Recognition of a bacterial CoA-binding protein by a minibinder

The surface covered by the binder was a patchwork of helices and loops on a bacterial CoA-binding protein. It ran out to the end of the target chain and mixed aromatic, aliphatic and charged side chains. The binder was a three-helix miniprotein of 66 residues. Every structure and every effect on binding described here came from a computational model's assessment of the interface, and none was measured.

Target sequence: MNPTEYGLIAVVGVSDNASKYGYKIFRDLLKAGYPVKGVNPKGGFVLGNRLYPSLDEIEKRPDLVITVIPPDATVAVIEQCNKLGIKTVWMQPGSESPAALKKAKLYGIKTVTACFMVQKGVW

Starting binder sequence: QRPDFERMSEAELEAYFIRFLLRRLGAKSEAQARAVLERYVRLQGLSSEEALREFVRDFVDDVLAR

Computed backbone of the complex, before any changes:
Amino acid sequence: MNPTEYGLIAVVGVSDNASKYGYKIFRDLLKAGYPVKGVNPKGGFVLGNRLYPSLDEIEKRPDLVITVIPPDATVAVIEQCNKLGIKTVWMQPGSESPAALKKAKLYGIKTVTACFMVQKGVW
Amino acid sequence: QRPDFERMSEAELEAYFIRFLLRRLGAKSEAQARAVLERYVRLQGLSSEEALREFVRDFVDDVLAR
Repeated sequence: MNPTEYGLIAVVGVSDNASKYGYKIFRDLLKAGYPVKGVNPKGGFVLGNRLYPSLDEIEKRPDLVITVIPPDATVAVIEQCNKLGIKTVWMQPGSESPAALKKAKLYGIKTVTACFMVQKGVW
Repeated sequence: QRPDFERMSEAELEAYFIRFLLRRLGAKSEAQARAVLERYVRLQGLSSEEALREFVRDFVDDVLAR
């Protein structure tokens, strides 16, 4: 496995609740050695890692964004990705919306609506 | 439609989760889905039917609740 294959990954929707999909994704990207930052508007810490309140507070621009948030919040993330020049967004199952997909297409942002962990063989 | 996880055998839980990986999470083949299940079971120490049931129920419910 090449840990830098996808560049810096940002996971939007990381929870400190271990039963949650976003926690599992973040934990298992860390365990696999990927460079990853977690985003949660509340901030906080998960597994000894600071969570950033927003994508723009991550010092290095992420190369890939994974969303694991409610669909109604995903449009705002797409808008922020456009502002920051982020070109690839993976919407986990349950995070996609027609509005977010339409906005991403307008901005030329590549989207995938599937589980990154499953499709890329991290799990 | 959410199945009744409490009535499912271990084999039924595994078969359901394999289909969930294929249909909802984007696994590319049944073989890949099986490998994911086997790896995740091993990593999480899911050594009993009850542990597997709880894992599958919680995971599926979290994904579908969004």

In the starting complex, Leu25 of the binder's first helix lay against target Pro93, Cys115 and Val118. Val36, Arg39 and Tyr40 of the second helix gathered around target Trp123, joined by Phe59 of the third. Binder Asp62 and Val63 met the target's Lys20–Tyr21 segment. Each mutant was made from the current lead, initially this design, and compared with it.

1. With D62N, predicted affinity decreased. Asp62, on the binder's third helix, had rested against target Lys20 and Tyr21, forming a salt bridge with the lysine and a hydrogen bond with the tyrosine's backbone. The mutant could not be placed reliably on the target. Asparagine has nearly the same shape as aspartate but no charge, so the negative charge was probably what mattered. The starting design remained the current lead.

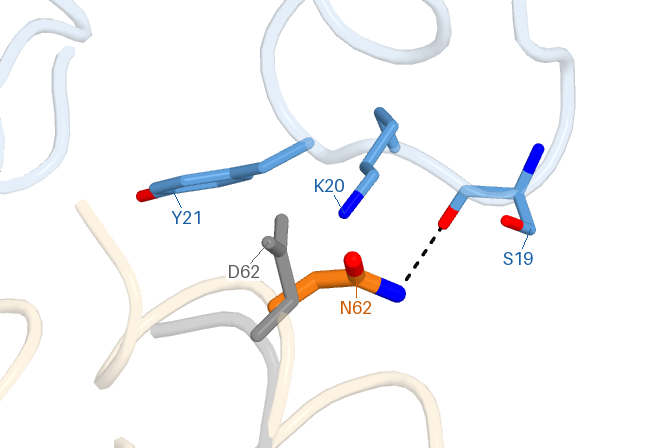
The D62N mutation beside target Ser19, Lys20 and Tyr21, with the old side chain in gray, the new one in orange and target residues in blue. In every panel, a dashed line is a polar contact in that particular model; only those that persist from model to model count as bonds in the text.

2. The Y40L mutation made predicted binding much stronger. On the second helix, Tyr40 had contacted target Trp123 and hydrogen-bonded to target Arg27. Leucine kept only the tryptophan contact, but its neighbours gained partners: binder Gln44 took up hydrogen bonding to Arg27, Val36 reached target Val118, and Phe55 met target Lys24. The smaller, nonpolar side chain may have let the helices settle more closely onto the target. This mutant became the current lead.

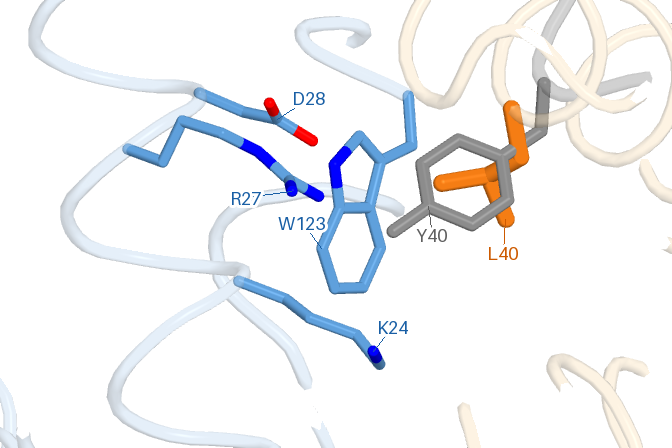
The Y40L mutation with target Lys24, Arg27, Asp28 and Trp123.

3. When Q32E and L40Y were combined, computed binding went down sharply. Binder Gln32, on the second helix, had hydrogen-bonded to the backbone of target Val118, while Leu40 had lain against Trp123. No dependable arrangement emerged for the mutant. Restoring tyrosine undid the previous gain, and glutamate may have added to the loss because it cannot donate a hydrogen bond as glutamine does. Neither mutation was kept.

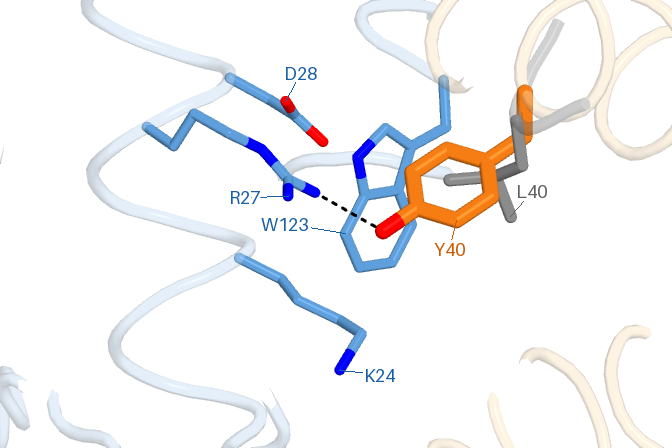
The L40Y mutation with target Lys24, Arg27, Asp28 and Trp123.

4. R24D left predicted affinity essentially unchanged. Arg24, on the binder's first helix, had only grazed target Pro93 and Gly94, and aspartate likewise just brushed Pro93. A contact between binder Phe59 and target Lys24 also disappeared. Tolerance of a charge reversal suggested a position at the rim of the interface. The current lead was retained.

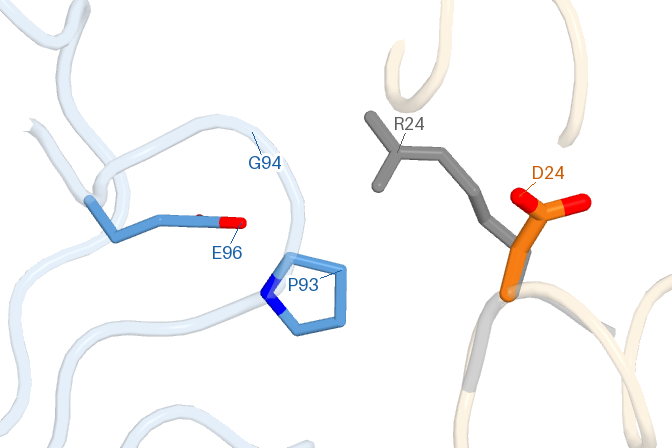
The R24D mutation near target Pro93, Gly94 and Glu96.

5. The R39V mutant was far inferior by the score. Arg39, on the second helix, had lain along target Trp123 and hydrogen-bonded to its backbone. With valine, the model no longer settled on a credible complex. A side chain with no polar group cannot make such a bond, which may have loosened the hold on the end of the target chain. Arginine stayed.

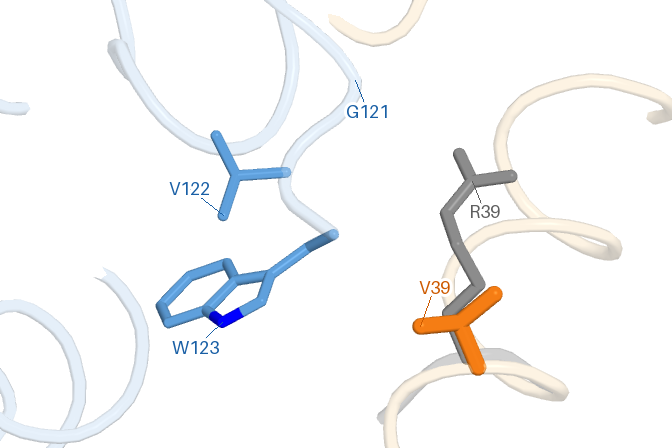
The R39V mutant laid onto the earlier design's pose, with target Gly121, Val122 and Trp123.

6. Together, Q32I and V63F were expected to hurt binding severely. Isoleucine at binder position 32 lost glutamine's hydrogen bond to the Val118 backbone and found no lasting partner. On the third helix, Phe63 kept valine's contact with target Tyr21 and extended to Pro93, while binder Arg66 also came against Tyr21. The missing hydrogen bond or the bulk of the new ring could have been responsible, but the double mutant did not separate them. Both mutations were discarded.

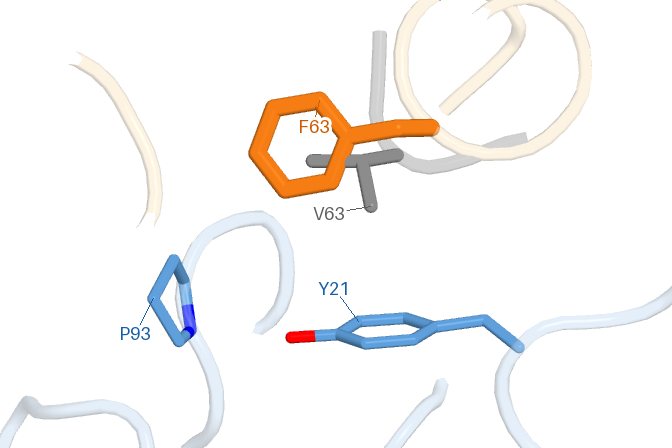
The V63F mutation with target Tyr21 and Pro93.

7. Predicted affinity decreased steeply with D62F. In the current lead, binder Asp62 still paired with target Lys20 and accepted a hydrogen bond from the Tyr21 backbone. Phenylalanine could do neither, and the mutant's position on the target became uncertain. Taken with the asparagine result, this pointed to a site that called for a small, negatively charged side chain. Aspartate was kept.

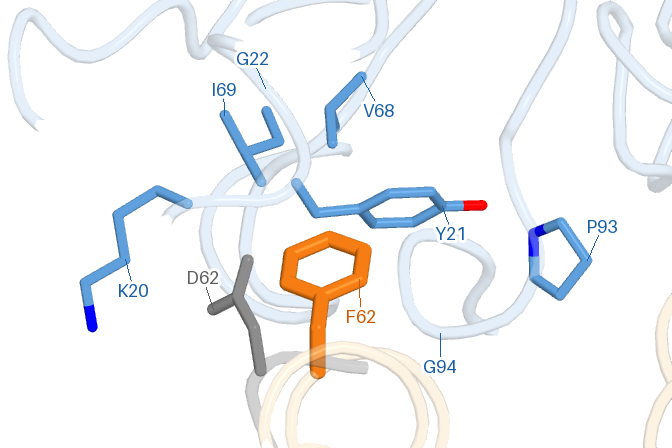
The D62F mutation among target residues including Lys20, Tyr21, Val68 and Pro93.

8. For V63I, computed binding went up. Binder Val63 had touched only target Tyr21, whereas isoleucine, larger by one carbon, touched both Tyr21 and Pro93. It probably filled nonpolar space between the two rings. Phenylalanine had reached the same pair, but its own effect had been obscured by the accompanying mutation. V63I was carried into the current lead.

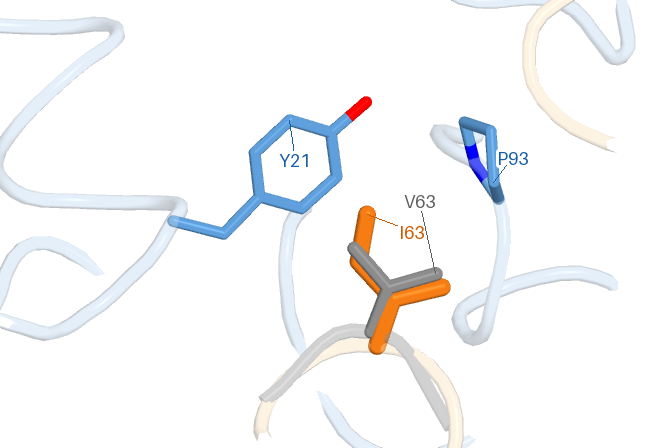
The V63I mutation with target Tyr21 and Pro93.

9. The double mutant L25M and Q44E was superior by the score. On the first helix, methionine kept leucine's contacts with target Pro93 and Cys115 and exchanged Val118 for Tyr21. On the second, Gln44 had hydrogen-bonded to target Arg27 and Asp28; glutamate instead lay against target Lys24 and formed salt bridges with both Lys24 and Arg27. Binder Leu43 also gained contact with Asp28. A flexible nonpolar chain suited the first site and an acid suited the second, although the gain could not be divided between them. Both entered the current lead.

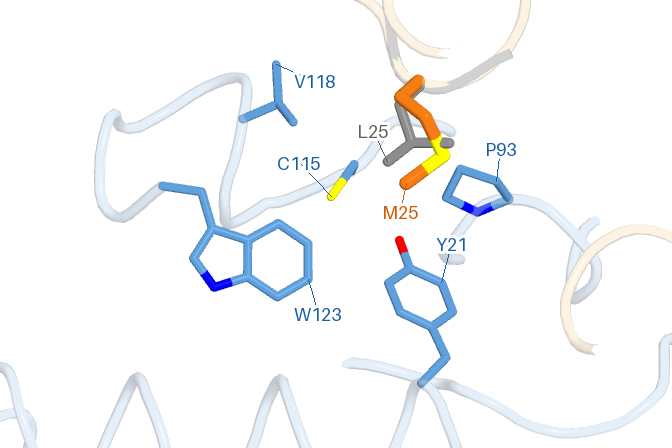
The L25M mutation with target Tyr21, Pro93, Cys115, Val118 and Trp123.

10. Pairing R24N with R66V made little difference to predicted binding. In the current lead, binder Arg24 rested on target Pro93 and formed a salt bridge with Glu96, whereas asparagine only skimmed the proline. Arg66, the binder's last residue, had contacted target Val68 and Gly94 and hydrogen-bonded to the Val68 backbone; valine made no persistent contact. Both arginines seemed dispensable, perhaps because exposed, mobile side chains gain little from such interactions. The mutant was not adopted.

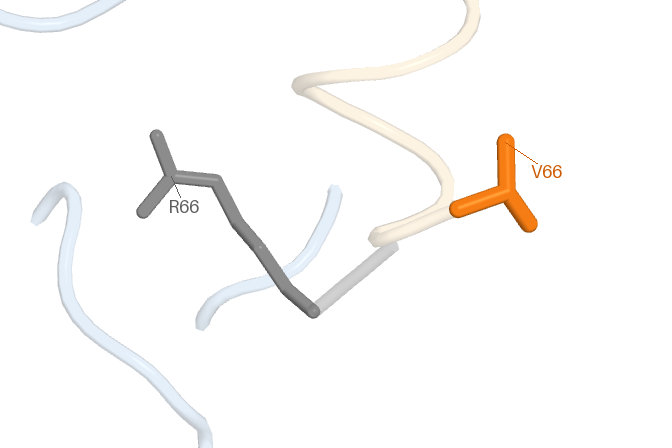
The R66V mutation, with the old binder laid onto the new pose and no target residue close enough to be drawn.

11. Predicted binding was weaker after I63A. Alanine still touched target Tyr21 but fell short of Pro93, and the salt bridge between binder Arg24 and target Glu96 was also lost. Since that bridge had just appeared expendable, poorer nonpolar packing was the likelier cause. Isoleucine, now favoured over both smaller residues, stayed in place.

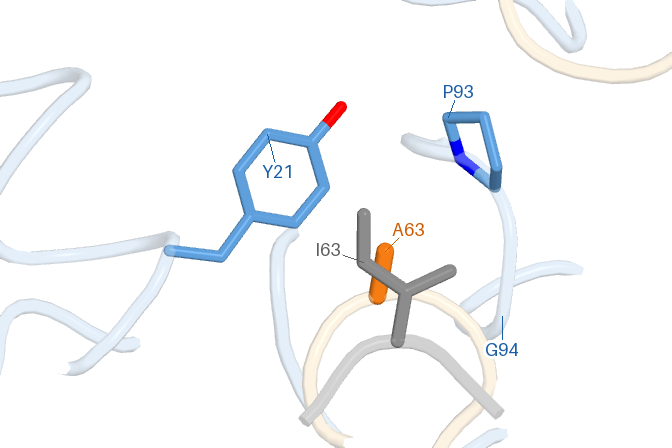
The I63A mutation with target Tyr21, Pro93 and Gly94.

12. With D58F, computed binding held roughly level. Asp58, on the third helix, had touched target Ser19, and phenylalanine made no consistent contact at all. The same substitution had been very costly one helical turn away, at position 62, where the aspartate had a charged partner. The current lead stood.

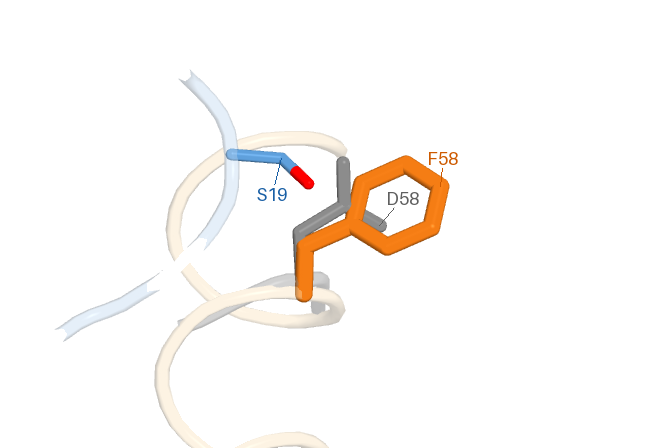
The D58F mutation near target Ser19.

13. R24Y was expected neither to help nor to hurt appreciably. Tyrosine gave up the salt bridge to target Glu96 and made only glancing contact with Pro93, while binder Asp58 lost touch with Ser19. The aromatic ring apparently found no useful surface at this edge, and it was not kept.

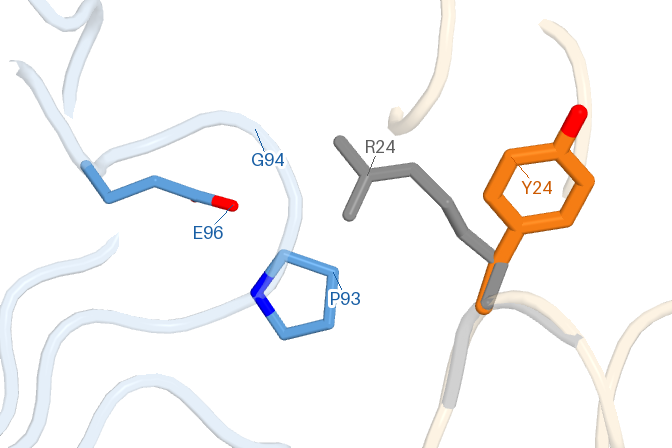
The R24Y mutation near target Pro93, Gly94 and Glu96.

14. L40K caused a large decrease in predicted affinity. Lysine still lay against target Trp123, as leucine had, but brought a positive charge close to target Arg27. Binder Glu44 lost its packing and salt bridge with target Lys24, and Leu43 parted from Asp28. Elsewhere, binder Met25 gained a backbone hydrogen bond with Cys115, and binder Gly26 and Lys28 engaged target Gln119, but these did not compensate. Repulsion had probably pushed the second helix away from the basic patch. Leucine was retained.

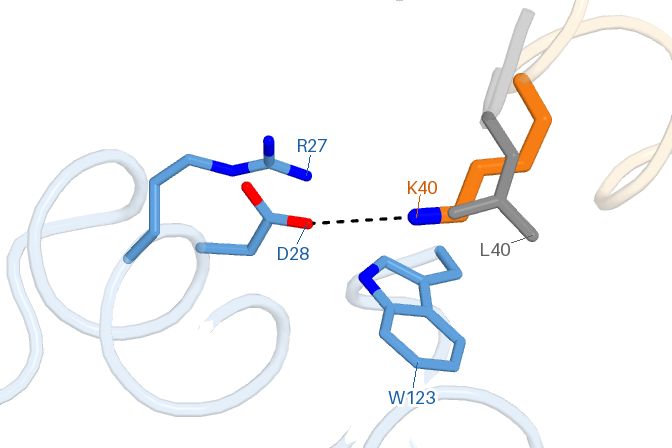
The L40K mutation with target Arg27, Asp28 and Trp123.

15. The R24I mutant was about equal to the current lead by the score. Isoleucine scarcely reached target Pro93 and could not pair with Glu96, and the contact of binder Asp58 with Ser19 again lapsed. Acidic, polar, aromatic and aliphatic replacements had now all been tolerated at binder position 24. Arginine remained.

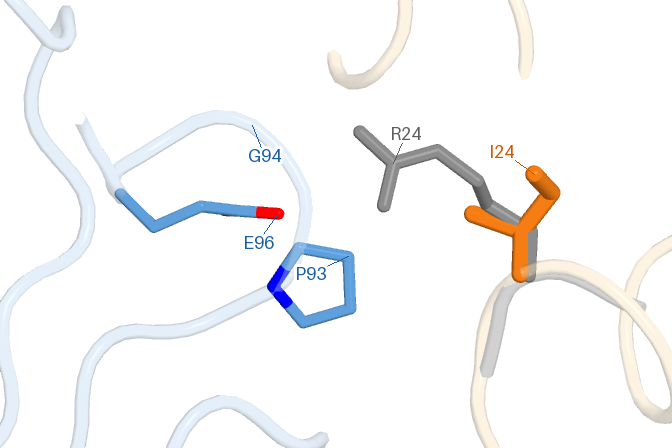
The R24I mutation near target Pro93, Gly94 and Glu96.

16. Predicted affinity hardly moved with R39T. In the current lead, binder Arg39 lay against target Trp123 and hydrogen-bonded to the Val122 backbone. Threonine kept the tryptophan contact and bonded to the Trp123 backbone instead, while binder Asp58 lost Ser19. Threonine resembles valine in shape but carries a hydroxyl, so the contrast with R39V suggested that hydrogen bonding mattered more than length or charge. That inference was tentative, because the two were made in different leads. The mutation was not taken forward.

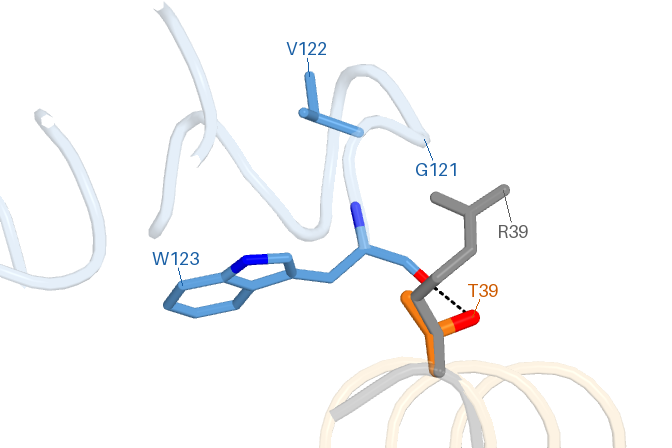
The R39T mutation with target Gly121, Val122 and Trp123.

17. After E44D, computed binding was much as before. The shorter acid at binder position 44 no longer lay against target Lys24, yet it preserved the salt bridges with Lys24 and Arg27. Charge pairing thus appeared to count for more than side-chain length. Glutamate was kept.

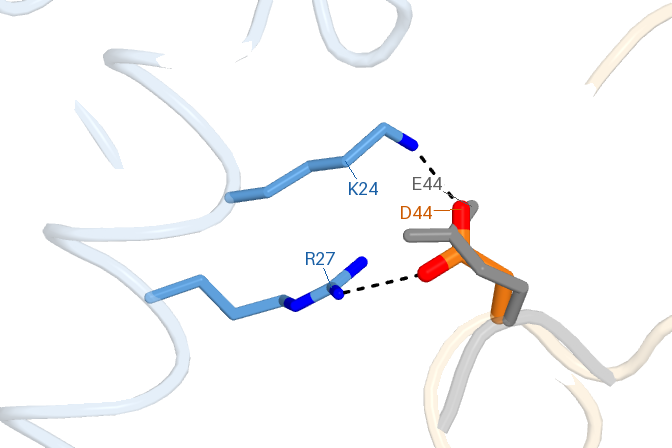
The E44D mutation with target Lys24 and Arg27.

The best design overall was mutant 9, which carried L25M, Y40L, Q44E and V63I. Its interface was modelled with confidence, and its predicted binding was much stronger than that of the starting design.

Final binder sequence: QRPDFERMSEAELEAYFIRFLLRRMGAKSEAQARAVLERLVRLEGLSSEEALREFVRDFVDDILAR

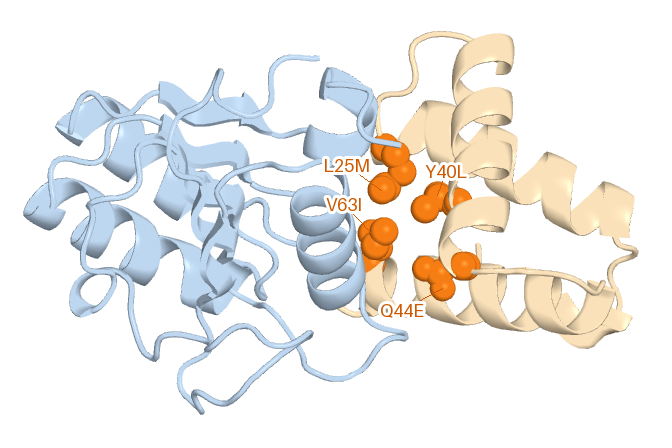
The whole final complex, with the target in pale blue, the binder in pale orange and the side chains that differ from the start as orange spheres.

On this target, the predictions favoured nonpolar packing at two sites. Around target Trp123, where binder Val36 and Phe59 also sat, position 40 did best with leucine and much worse with tyrosine or with lysine, whose charge approached Arg27. Across target Tyr21 and Pro93, position 63 did better with isoleucine than with valine or alanine. Met25 shared that surface, although it was introduced only together with Glu44.

Around these sites, the predictions favoured specific polar partners. Binder position 62 called for aspartate against target Lys20 and the Tyr21 backbone, and did poorly with an amide or an aromatic ring. Either acid served at position 44, opposite target Lys24 and Arg27. Position 39 accepted arginine or threonine, both able to hydrogen-bond to the target's terminal backbone, but not valine. Binder Gln32, bonded to the Val118 backbone, seemed prudent to keep, though it was changed only in double mutants. Binder positions 24, 58 and 66 tolerated the replacements tried, with no predicted gain from any of them.